A nanobody on a plasmid stabilization protein, mutant by mutant

The target is a plasmid stabilization protein from Saganbacteria; the sequence may be one domain of it.

Target sequence: MIYFFKPSFKRLFKKLQALKRDQVLEAIEALKIVLESKKSIEGLGLKLLSNNIWEIRSSLKDRIIFTFDDEIITFVLVGNHDEVKRYLKNL

Starting nanobody, numbered sequentially along the chain: QVQLQESGGGLVQAGGSLRLSCAASGSVLSDDLMGWYRQAPGKQREFVAISFEDEEYYAGSVKGRFTISRDNAKNTVYLQMNSLEPEDTAVYYCNVRTDFRNYWGQGTQVTVSA

The predicted pose of the binder on its target:
Amino acid sequence: MIYFFKPSFKRLFKKLQALKRDQVLEAIEALKIVLESKKSIEGLGLKLLSNNIWEIRSSLKDRIIFTFDDEIITFVLVGNHDEVKRYLKNL
Amino acid sequence: QVQLQESGGGLVQAGGSLRLSCAASGSVLSDDLMGWYRQAPGKQREFVAISFEDEEYYAGSVKGRFTISRDNAKNTVYLQMNSLEPEDTAVYYCNVRTDFRNYWGQGTQVTVSA
């Protein structure tokens, strides 16, 4: 598995409050465990949105959007439901 | 919306070198992933190399022998393959990954004879 972070994700991540940034990092580490060891983790909220586009939860309101295929994971967005929906609708 | 054209494949003896090129048409950004995969007969397609921003990533089996490079002005990615081995024989595919789209070329055959 190879993990990439797009500039869009980095920019959105930097705007989060410190607590939310920690929650995002924890969710990403939990995702890595799920993908590499195939063990389930509660509360991750791993969900296929379309084709190769996936979502996990970093909190009750915040989501991380990434693509996954061919052993490549690319983190694209982080934000709440409305923010994520708006980004996906615009392209 | 992105079209990819590979070139540079062929037949070479073990220990030899080849340089693959992939020209992308359409909108490709400097933060799009550009790279190379390969598939040998009867095997799954495997990662070879990726260029992302100013960084390069390689499969362990090719590290030190292959070099990926990128010319953003020409929307072209290159794979310099040195010290080729028969195990490098495969169809090599160019790949571009935008935020939510994944584009593949048609492939170019590389054959390394003993």

The structures were modelled, and every effect on binding described here comes from a computed score of the interface rather than from a measurement.

1. Consider Leu33Val together with Glu53Leu, in CDR1 and CDR2 of the binder. Relative to the working design, which was still the starting nanobody, predicted affinity for the target was lowered. In the model, the binder's Leu33 had packed against the target's Phe4, and Val33 still did. The binder's Glu53 had formed a salt bridge with the target's Lys10, while Leu53 found no steady partner. Nearby, the binder's Tyr57 picked up packing on the target's Ile2. Losing a charge pair probably hurt, but the two swaps came together, so the blame can't be divided. The working design stayed as it was.

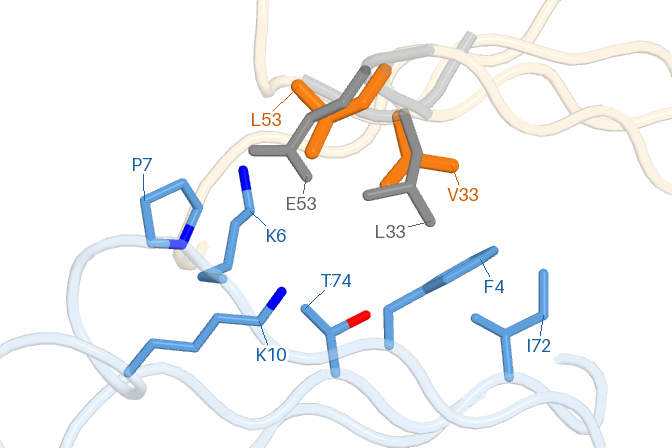
Close-up of Leu33Val and Glu53Leu, with the old side chains in gray, the new ones in orange and the target's residues, including Phe4, Lys6, Pro7 and Lys10, in blue. These views use one predicted model apiece and draw its polar contacts as dashes; some don't hold up in repeat predictions, and the text doesn't count them.

2. Next came the binder carrying Phe52His, a single swap in CDR2, which was predicted to underperform the working design in binding the target. Phe52 had lain against two target residues, Phe4 and the side chain of Lys6. His52 kept the modelled contact with Phe4 but lost the one with Lys6. Histidine is also a ring, but a smaller and more polar one, so it was probably a poorer match for the greasy face of Phe4. Phe52 was kept.

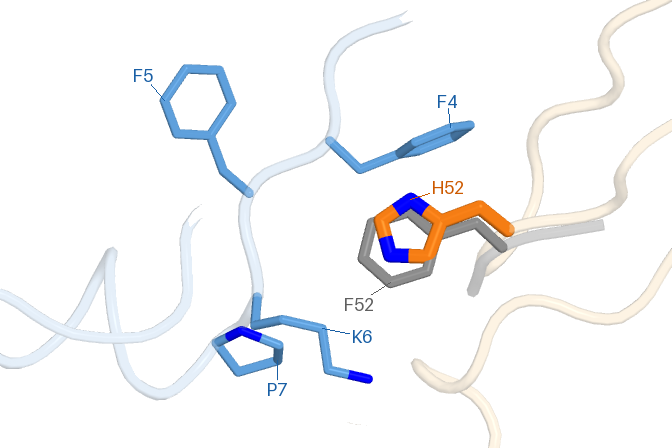
Close-up of Phe52His beside the target's Phe4, Phe5, Lys6 and Pro7.

3. Ile50Glu on the target: a probable impairment, and a large one by the prediction. Ile50, in CDR2, had packed on the target's Phe4 and Ile72, two nonpolar side chains. For Glu50 the model could not settle on a trustworthy position, so its new contacts can't be described. The likely reason is simple: a negative charge is costly to bury among nonpolar groups, which offer it nothing in return. The mutant was dropped and the isoleucine stayed.

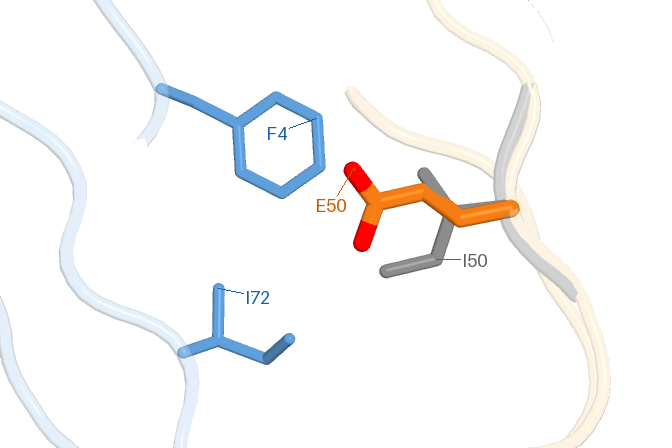
Close-up of Ile50Glu, with the variant laid onto the earlier design's pose, beside the target's Phe4 and Ile72.

4. The same position was then given a milder polar residue, Ile50Thr. If this swap went ahead, the working design was expected to remain the better binder of the target. Thr50 still packed on the target's Phe4 but no longer reached Ile72. Elsewhere in the model, the side chain of the binder's Tyr37, a framework residue, gained a hydrogen bond to the backbone of the target's Asp70, while the binder's Glu53 lost its salt bridge with Lys10. Threonine is smaller and more polar than isoleucine, so it probably filled this nonpolar spot less well. Ile50 was retained.

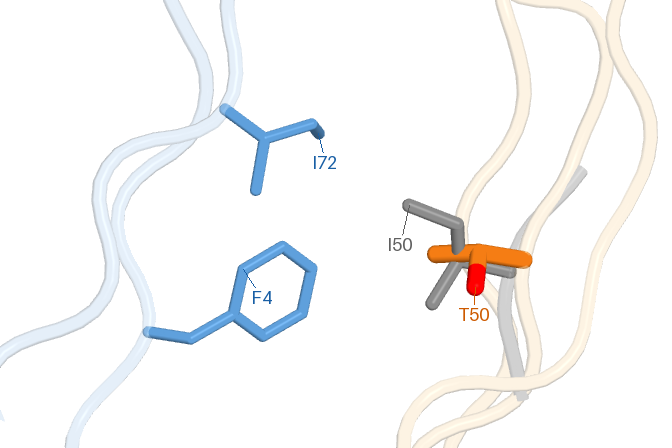
Close-up of Ile50Thr beside the target's Phe4 and Ile72.

5. Consider Phe100Ala, in CDR3. Relative to the working design, predicted affinity for the target was raised. The contacts would not have suggested it. Phe100 had packed on five target residues, Ile53, Ile65, Thr67, Val76 and Leu88, whereas Ala100 made only slight contact with Asn51 and Asn52. Around it, the binder's Asp31 gained packing and a salt bridge with the target's Lys6, and Glu53 exchanged its salt bridge with Lys10 for packing on Pro7. The binder's Arg97 lost its salt bridge with Asp69. One possible inference is that the bulky ring had cost more to accommodate than it returned, but the contacts alone don't explain the gain. Ala100 was carried forward into the working design.

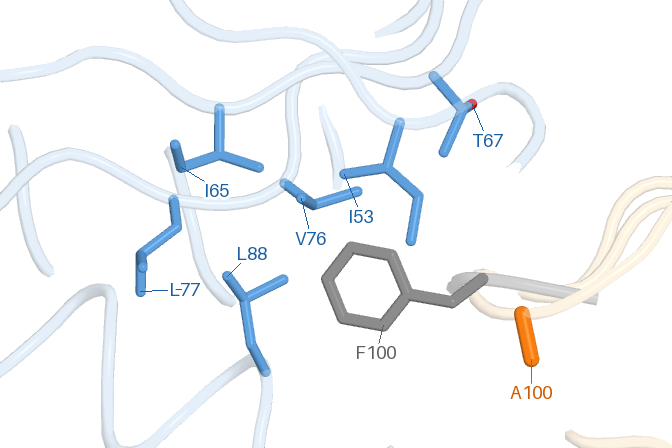
Close-up of Phe100Ala beside the target's Ile53, Ile65, Thr67, Val76, Leu77 and Leu88.

6. The next mutant changed that new alanine by a single oxygen atom, Ala100Ser, and was predicted to underperform the working design in binding the target. Ala100 had scarcely met Asn51 and Asn52 of the target. Ser100 instead packed on the target's Leu91, so on paper it had the firmer contact. Serine's hydroxyl is polar, though, and leucine can't hydrogen-bond with it through its side chain, which may be why the extra contact brought no predicted benefit. Ala100 stayed.

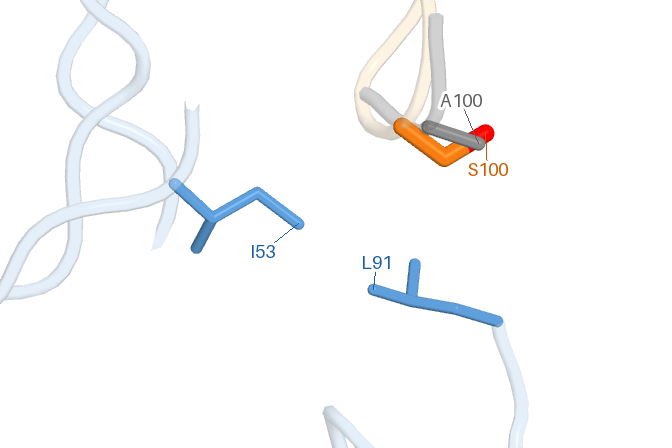
Close-up of Ala100Ser beside the target's Ile53 and Leu91.

7. Phe52Val on the target: a probable impairment, and a large one. By now Phe52 packed on the target's Phe4, Phe5 and Lys6. Val52 gave up all three and packed on Pro7 instead. The changes spread well beyond the swap. The binder's Asp32 lost its salt bridge with Lys6, Arg45 lost the one with Asp70, and Asp31 left Pro7. In exchange, Leu33 packed on Lys6 and Thr74, and Tyr37 on Ile72. Valine is nonpolar, but it is small and has no ring, so it probably could not cover what phenylalanine had covered. Phe52 was kept.

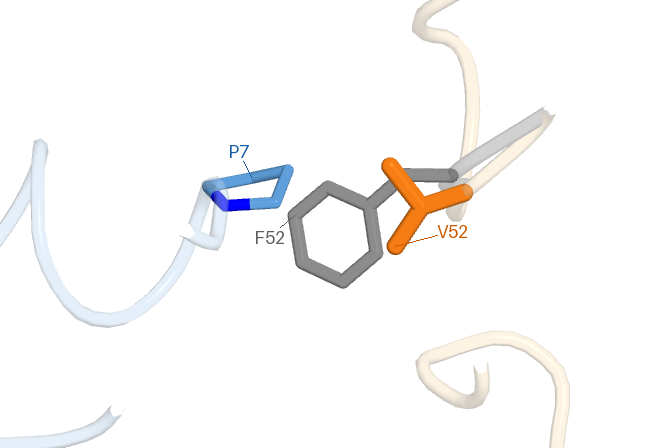
Close-up of Phe52Val, with the old binder laid onto the new pose, beside the target's Pro7.

8. Two swaps came together here, Leu33Ala in CDR1 and Asp99Leu in CDR3. If they went ahead, the working design was expected to be the better binder of the target by a wide margin. Leu33 had packed on the target's Phe4, and Ala33 hardly reached it. Asp99 had formed a salt bridge with Lys6 and had both hydrogen-bonded to and packed on Tyr87. Leu99 turned to the target's Ile53, Val76 and Leu91 instead. The binder's Ile50 also lost Ile72, while Tyr57 gained Ile2. Nonpolar packing probably did not repay the lost charge pair, though the two swaps can't be judged separately. Neither was adopted.

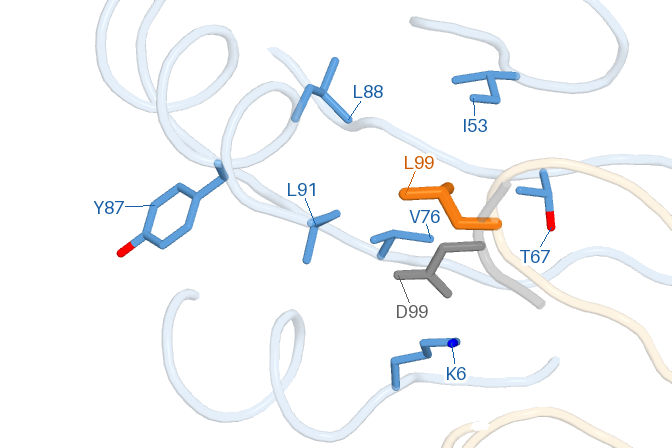
Close-up of Asp99Leu beside the target's Lys6, Ile53, Thr67, Val76, Tyr87, Leu88 and Leu91.

9. Consider Leu33Val, this time alone. Relative to the working design, predicted affinity for the target was lowered. Val33 still packed on the target's Phe4, just as Leu33 had. The binder's Arg97 gained a salt bridge with Asp69, and its framework residue Phe47 lost its packing on Ile2. Valine is shorter than leucine by one carbon, so it probably filled the space beside Phe4 less completely. The leucine remained.

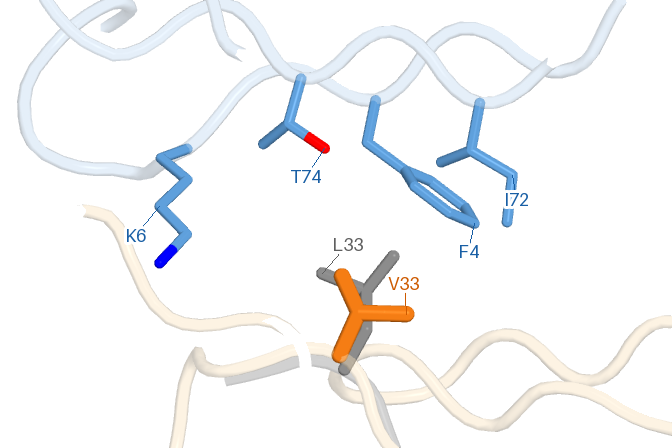
Close-up of Leu33Val beside the target's Phe4, Lys6, Ile72 and Thr74.

10. Next was the binder carrying Asp31Glu in CDR1 and Phe52Arg in CDR2, which was predicted to underperform the working design by a wide margin. Asp31 had been busy: its backbone hydrogen-bonded to the target's Lys6, its side chain formed a salt bridge with that lysine, and it packed on Lys6 and Pro7. Phe52 had packed on Phe4, Phe5 and Lys6. Neither new side chain could be placed with confidence. An arginine set where a phenylalanine had touched Lys6 would bring two positive charges close together, a plausible source of trouble, but the pair can't be untangled. Both original residues stayed.

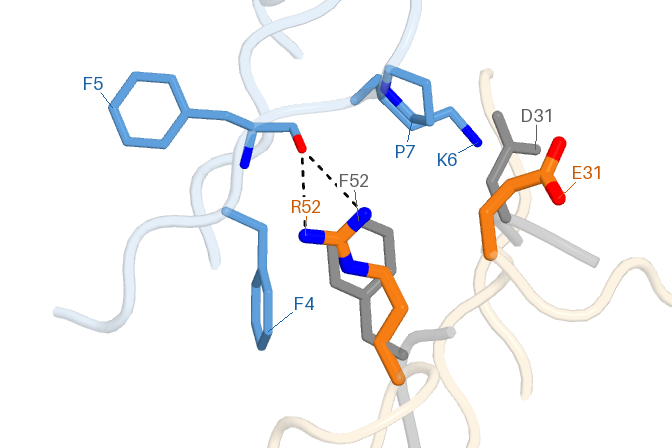
Close-up of Phe52Arg and Asp31Glu beside the target's Phe4, Phe5, Lys6 and Pro7.

11. Arg97Lys on the target: a probable improvement. Arg97, in CDR3, had formed a salt bridge with the target's Asp70, had packed on Asp70 and Ile72, and had used its side chain to hydrogen-bond to the backbone of Asp69. Lys97 kept the salt bridge and the packing on Ile72 but lost the hydrogen bond. Meanwhile the binder's Tyr37 and Trp104, both framework residues, came to pack on Asp70. Either residue brings the positive charge that suits this acidic patch. The neighbors' added packing may account for the predicted gain, though the contacts don't settle it. Lys97 was carried forward into the working design.

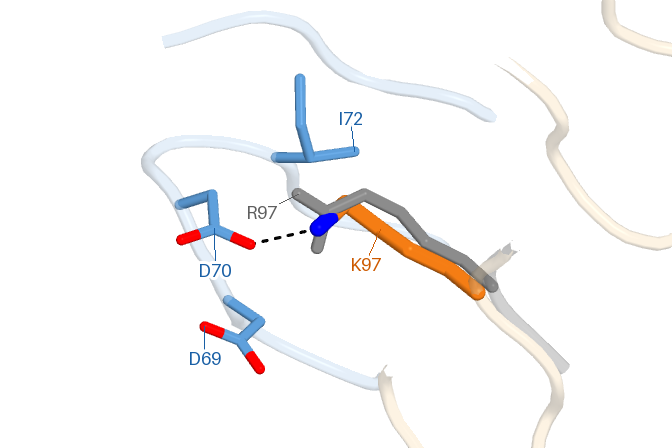
Close-up of Arg97Lys beside the target's Asp69, Asp70 and Ile72.

12. The following mutant paired Asp31Tyr with Leu33Asn, both in CDR1. If these went ahead, the working design was expected to be much the better binder of the target. Tyr31 still packed on the target's Lys6 and Pro7, but the salt bridge and the backbone hydrogen bond to Lys6 were gone. Asn33 kept its contact with Phe4 and added a hydrogen bond to Thr74, and the binder's Tyr57 gained Ile2. Losing the negative charge opposite Lys6 is a likely contributor, but how much each swap cost is unknown. Both were set aside.

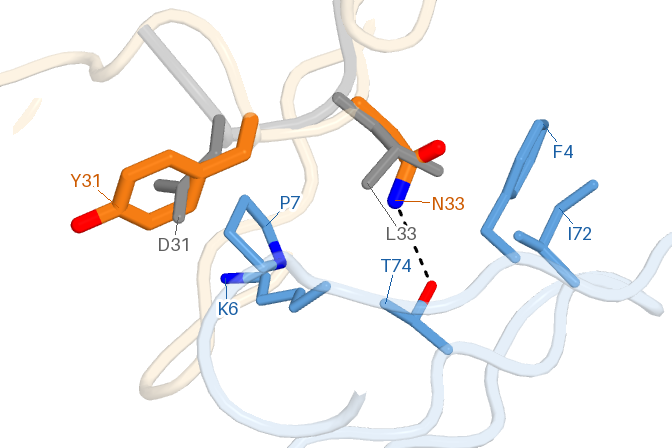
Close-up of Asp31Tyr and Leu33Asn beside the target's Phe4, Lys6, Pro7, Ile72 and Thr74.

13. Consider Glu53Phe with Tyr57Ile, both in CDR2. Relative to the working design, predicted affinity for the target was lowered, and by a lot. Glu53 had packed on the target's Pro7, and Phe53 found no steady contact. Tyr57 had packed on Phe4, and Ile57 held that contact and added Ile2. The binder's Ile50, unchanged itself, lost Ile72. A large aromatic side chain left without a partner is probably a poor use of position 53, but no mutant tested these swaps one at a time. The working design was unchanged.

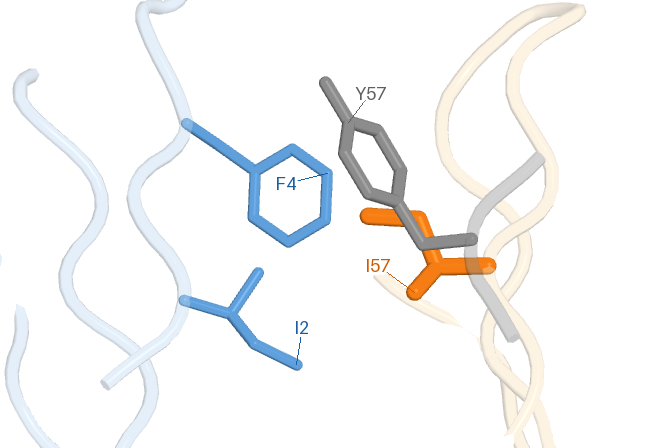
Close-up of Tyr57Ile beside the target's Ile2 and Phe4.

14. Another CDR2 pair followed: the binder carrying Glu53Leu and Glu56Ile, which was predicted to outperform the working design in binding the target. Leu53 packed on the target's Pro7, as Glu53 had. Position 56 had no steady contact with the target before or after. Nearby, the binder's Glu55 came to pack on Phe4, and Tyr57 on Ile2. A nonpolar leucine probably suits proline better than a charged glutamate does, but the gain belongs to the pair, since neither swap was tried alone in this design. Both Leu53 and Ile56 were carried forward.

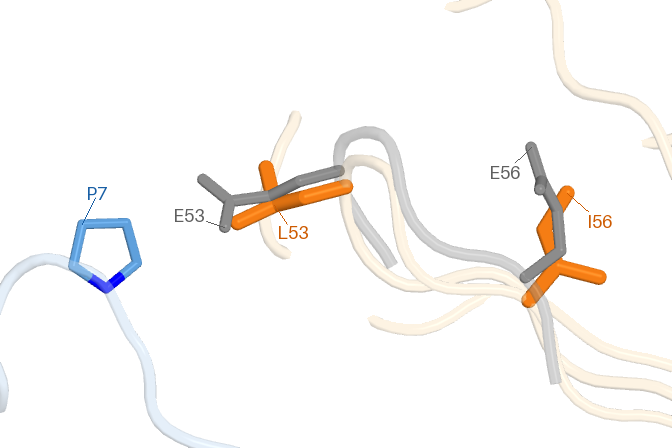
Close-up of Glu53Leu and Glu56Ile beside the target's Pro7.

15. Leu53Asp on the target: a probable impairment, again a large one. Leu53 had packed on the target's Pro7, and Asp53 only grazed it. The binder's Glu55 lost its packing on Phe4, while Lys97 gained packing on Asp70. Aspartate is short and charged, so it probably had little to offer a proline. With Ile56 left in place, this mutant tested position 53 by itself, and the prediction clearly preferred leucine to aspartate there. Leu53 stayed.

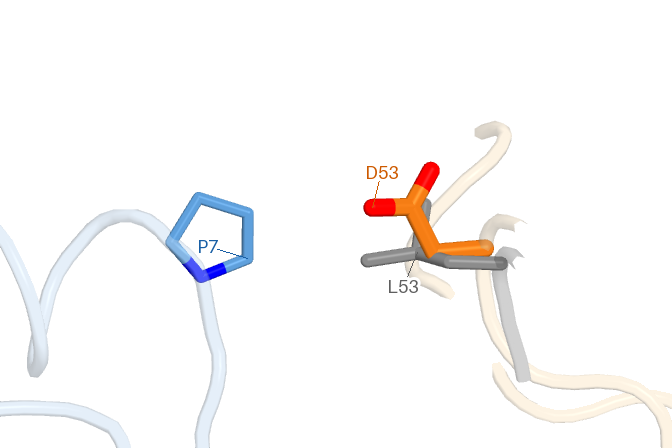
Close-up of Leu53Asp beside the target's Pro7.

16. Position 100 in CDR3 came up again with Ala100Pro. If this swap went ahead, the working design was expected to be the better binder of the target by a wide margin. Ala100 had made only slight contact with the target's Asn51 and Asn52, and Pro100 could not be placed reliably, so lost contacts don't explain a drop of this size. Proline restricts the backbone, and the loop may have been unable to keep its shape. Ala100 was retained.

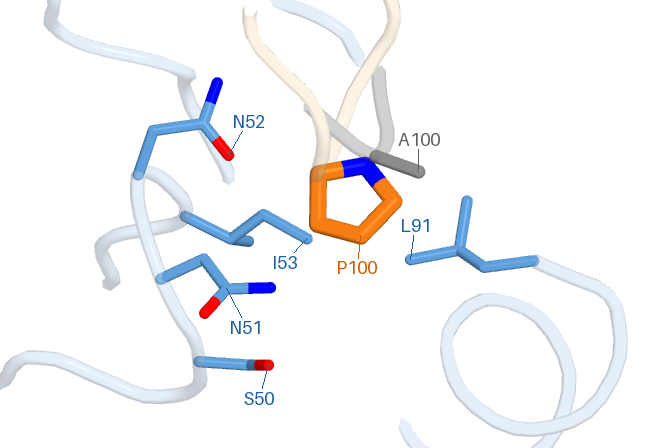
Close-up of Ala100Pro, with the variant laid onto the earlier design's pose, beside the target's Ser50, Asn51, Asn52, Ile53 and Leu91.

17. Consider Ile50Val with Phe52Ala, both in CDR2. Relative to the working design, predicted affinity for the target was lowered. Val50 kept both of isoleucine's contacts, Phe4 and Ile72. Ala52 held on to Phe4 but lost Phe5 and Lys6. The binder's Leu33 gained Ile72, and Lys97 gained Asp70. The small alanine probably left much of the phenylalanine's surface uncovered, though the share due to Val50 can't be separated out. Neither swap was kept.

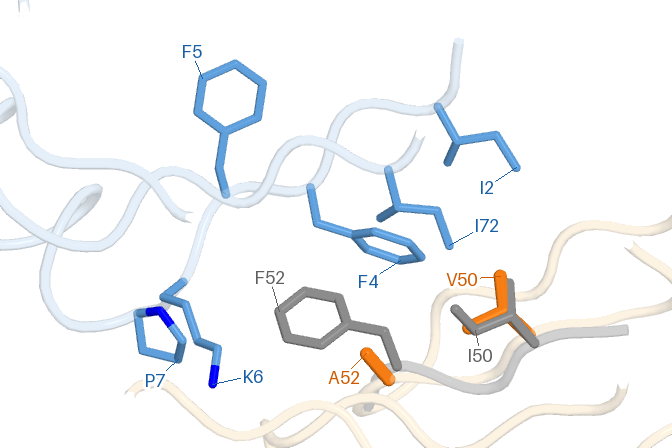
Close-up of Ile50Val and Phe52Ala beside the target's Ile2, Phe4, Phe5, Lys6, Pro7 and Ile72.

That left the mutant with Leu53 and Ile56 as the best design overall. It differed from the starting nanobody at four positions, Glu53Leu, Glu56Ile, Arg97Lys and Phe100Ala, and was predicted to bind far better than the start.

Final design: QVQLQESGGGLVQAGGSLRLSCAASGSVLSDDLMGWYRQAPGKQREFVAISFLDEIYYAGSVKGRFTISRDNAKNTVYLQMNSLEPEDTAVYYCNVKTDARNYWGQGTQVTVSA

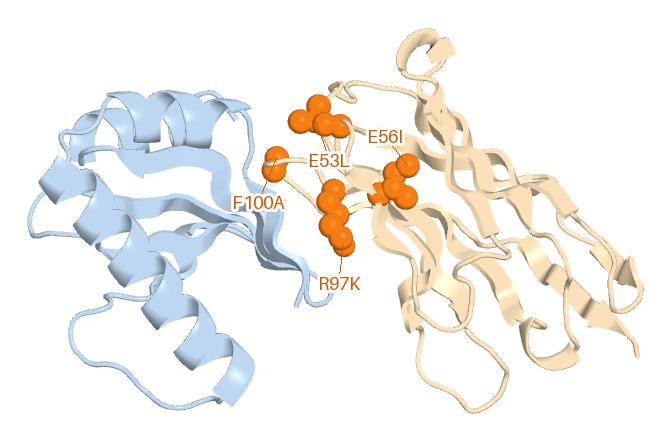
The whole final complex, with the target in pale blue, the binder in pale orange and the side chains that differ from the start shown as orange spheres.

So what does this target want from a binder? The predictions favor a nonpolar center, with charges matched around it. At the center is the target's Phe4, flanked by Ile2, Phe5 and Ile72. Position 52 of the binder favored phenylalanine: histidine and valine both fared worse alone, and arginine and alanine did so in pairs. Position 50 favored isoleucine over threonine and, more strongly, over glutamate; valine was tried only in a losing pair. Position 33 favored leucine over valine, while alanine and asparagine lost in company with other swaps.

Around that center, the target's Lys6 calls for negative charge. Asp31, Asp32 and Asp99 all supplied it in the final model. Replacing Asp31 or Asp99 went with large predicted losses, but always alongside a second swap, and Asp32 was never changed. On the other side, the target's Asp69 and Asp70 suit a positive charge at position 97, where lysine was preferred to arginine.

Beside Pro7, position 53 favored leucine clearly over aspartate. Its advantage over glutamate was seen only together with Ile56, and phenylalanine failed only in a pair. Position 100 favored a small alanine over phenylalanine, serine and especially proline, for reasons the contacts leave largely open.

The predictions advise against putting charge or extra polarity into the nonpolar center, trimming the side chains that cover Phe4, or giving up the acidic partners of Lys6. They also carry a caution: the swap that removed the most contacts, Phe100Ala, was predicted to help, so a count of contacts is no substitute for testing the change.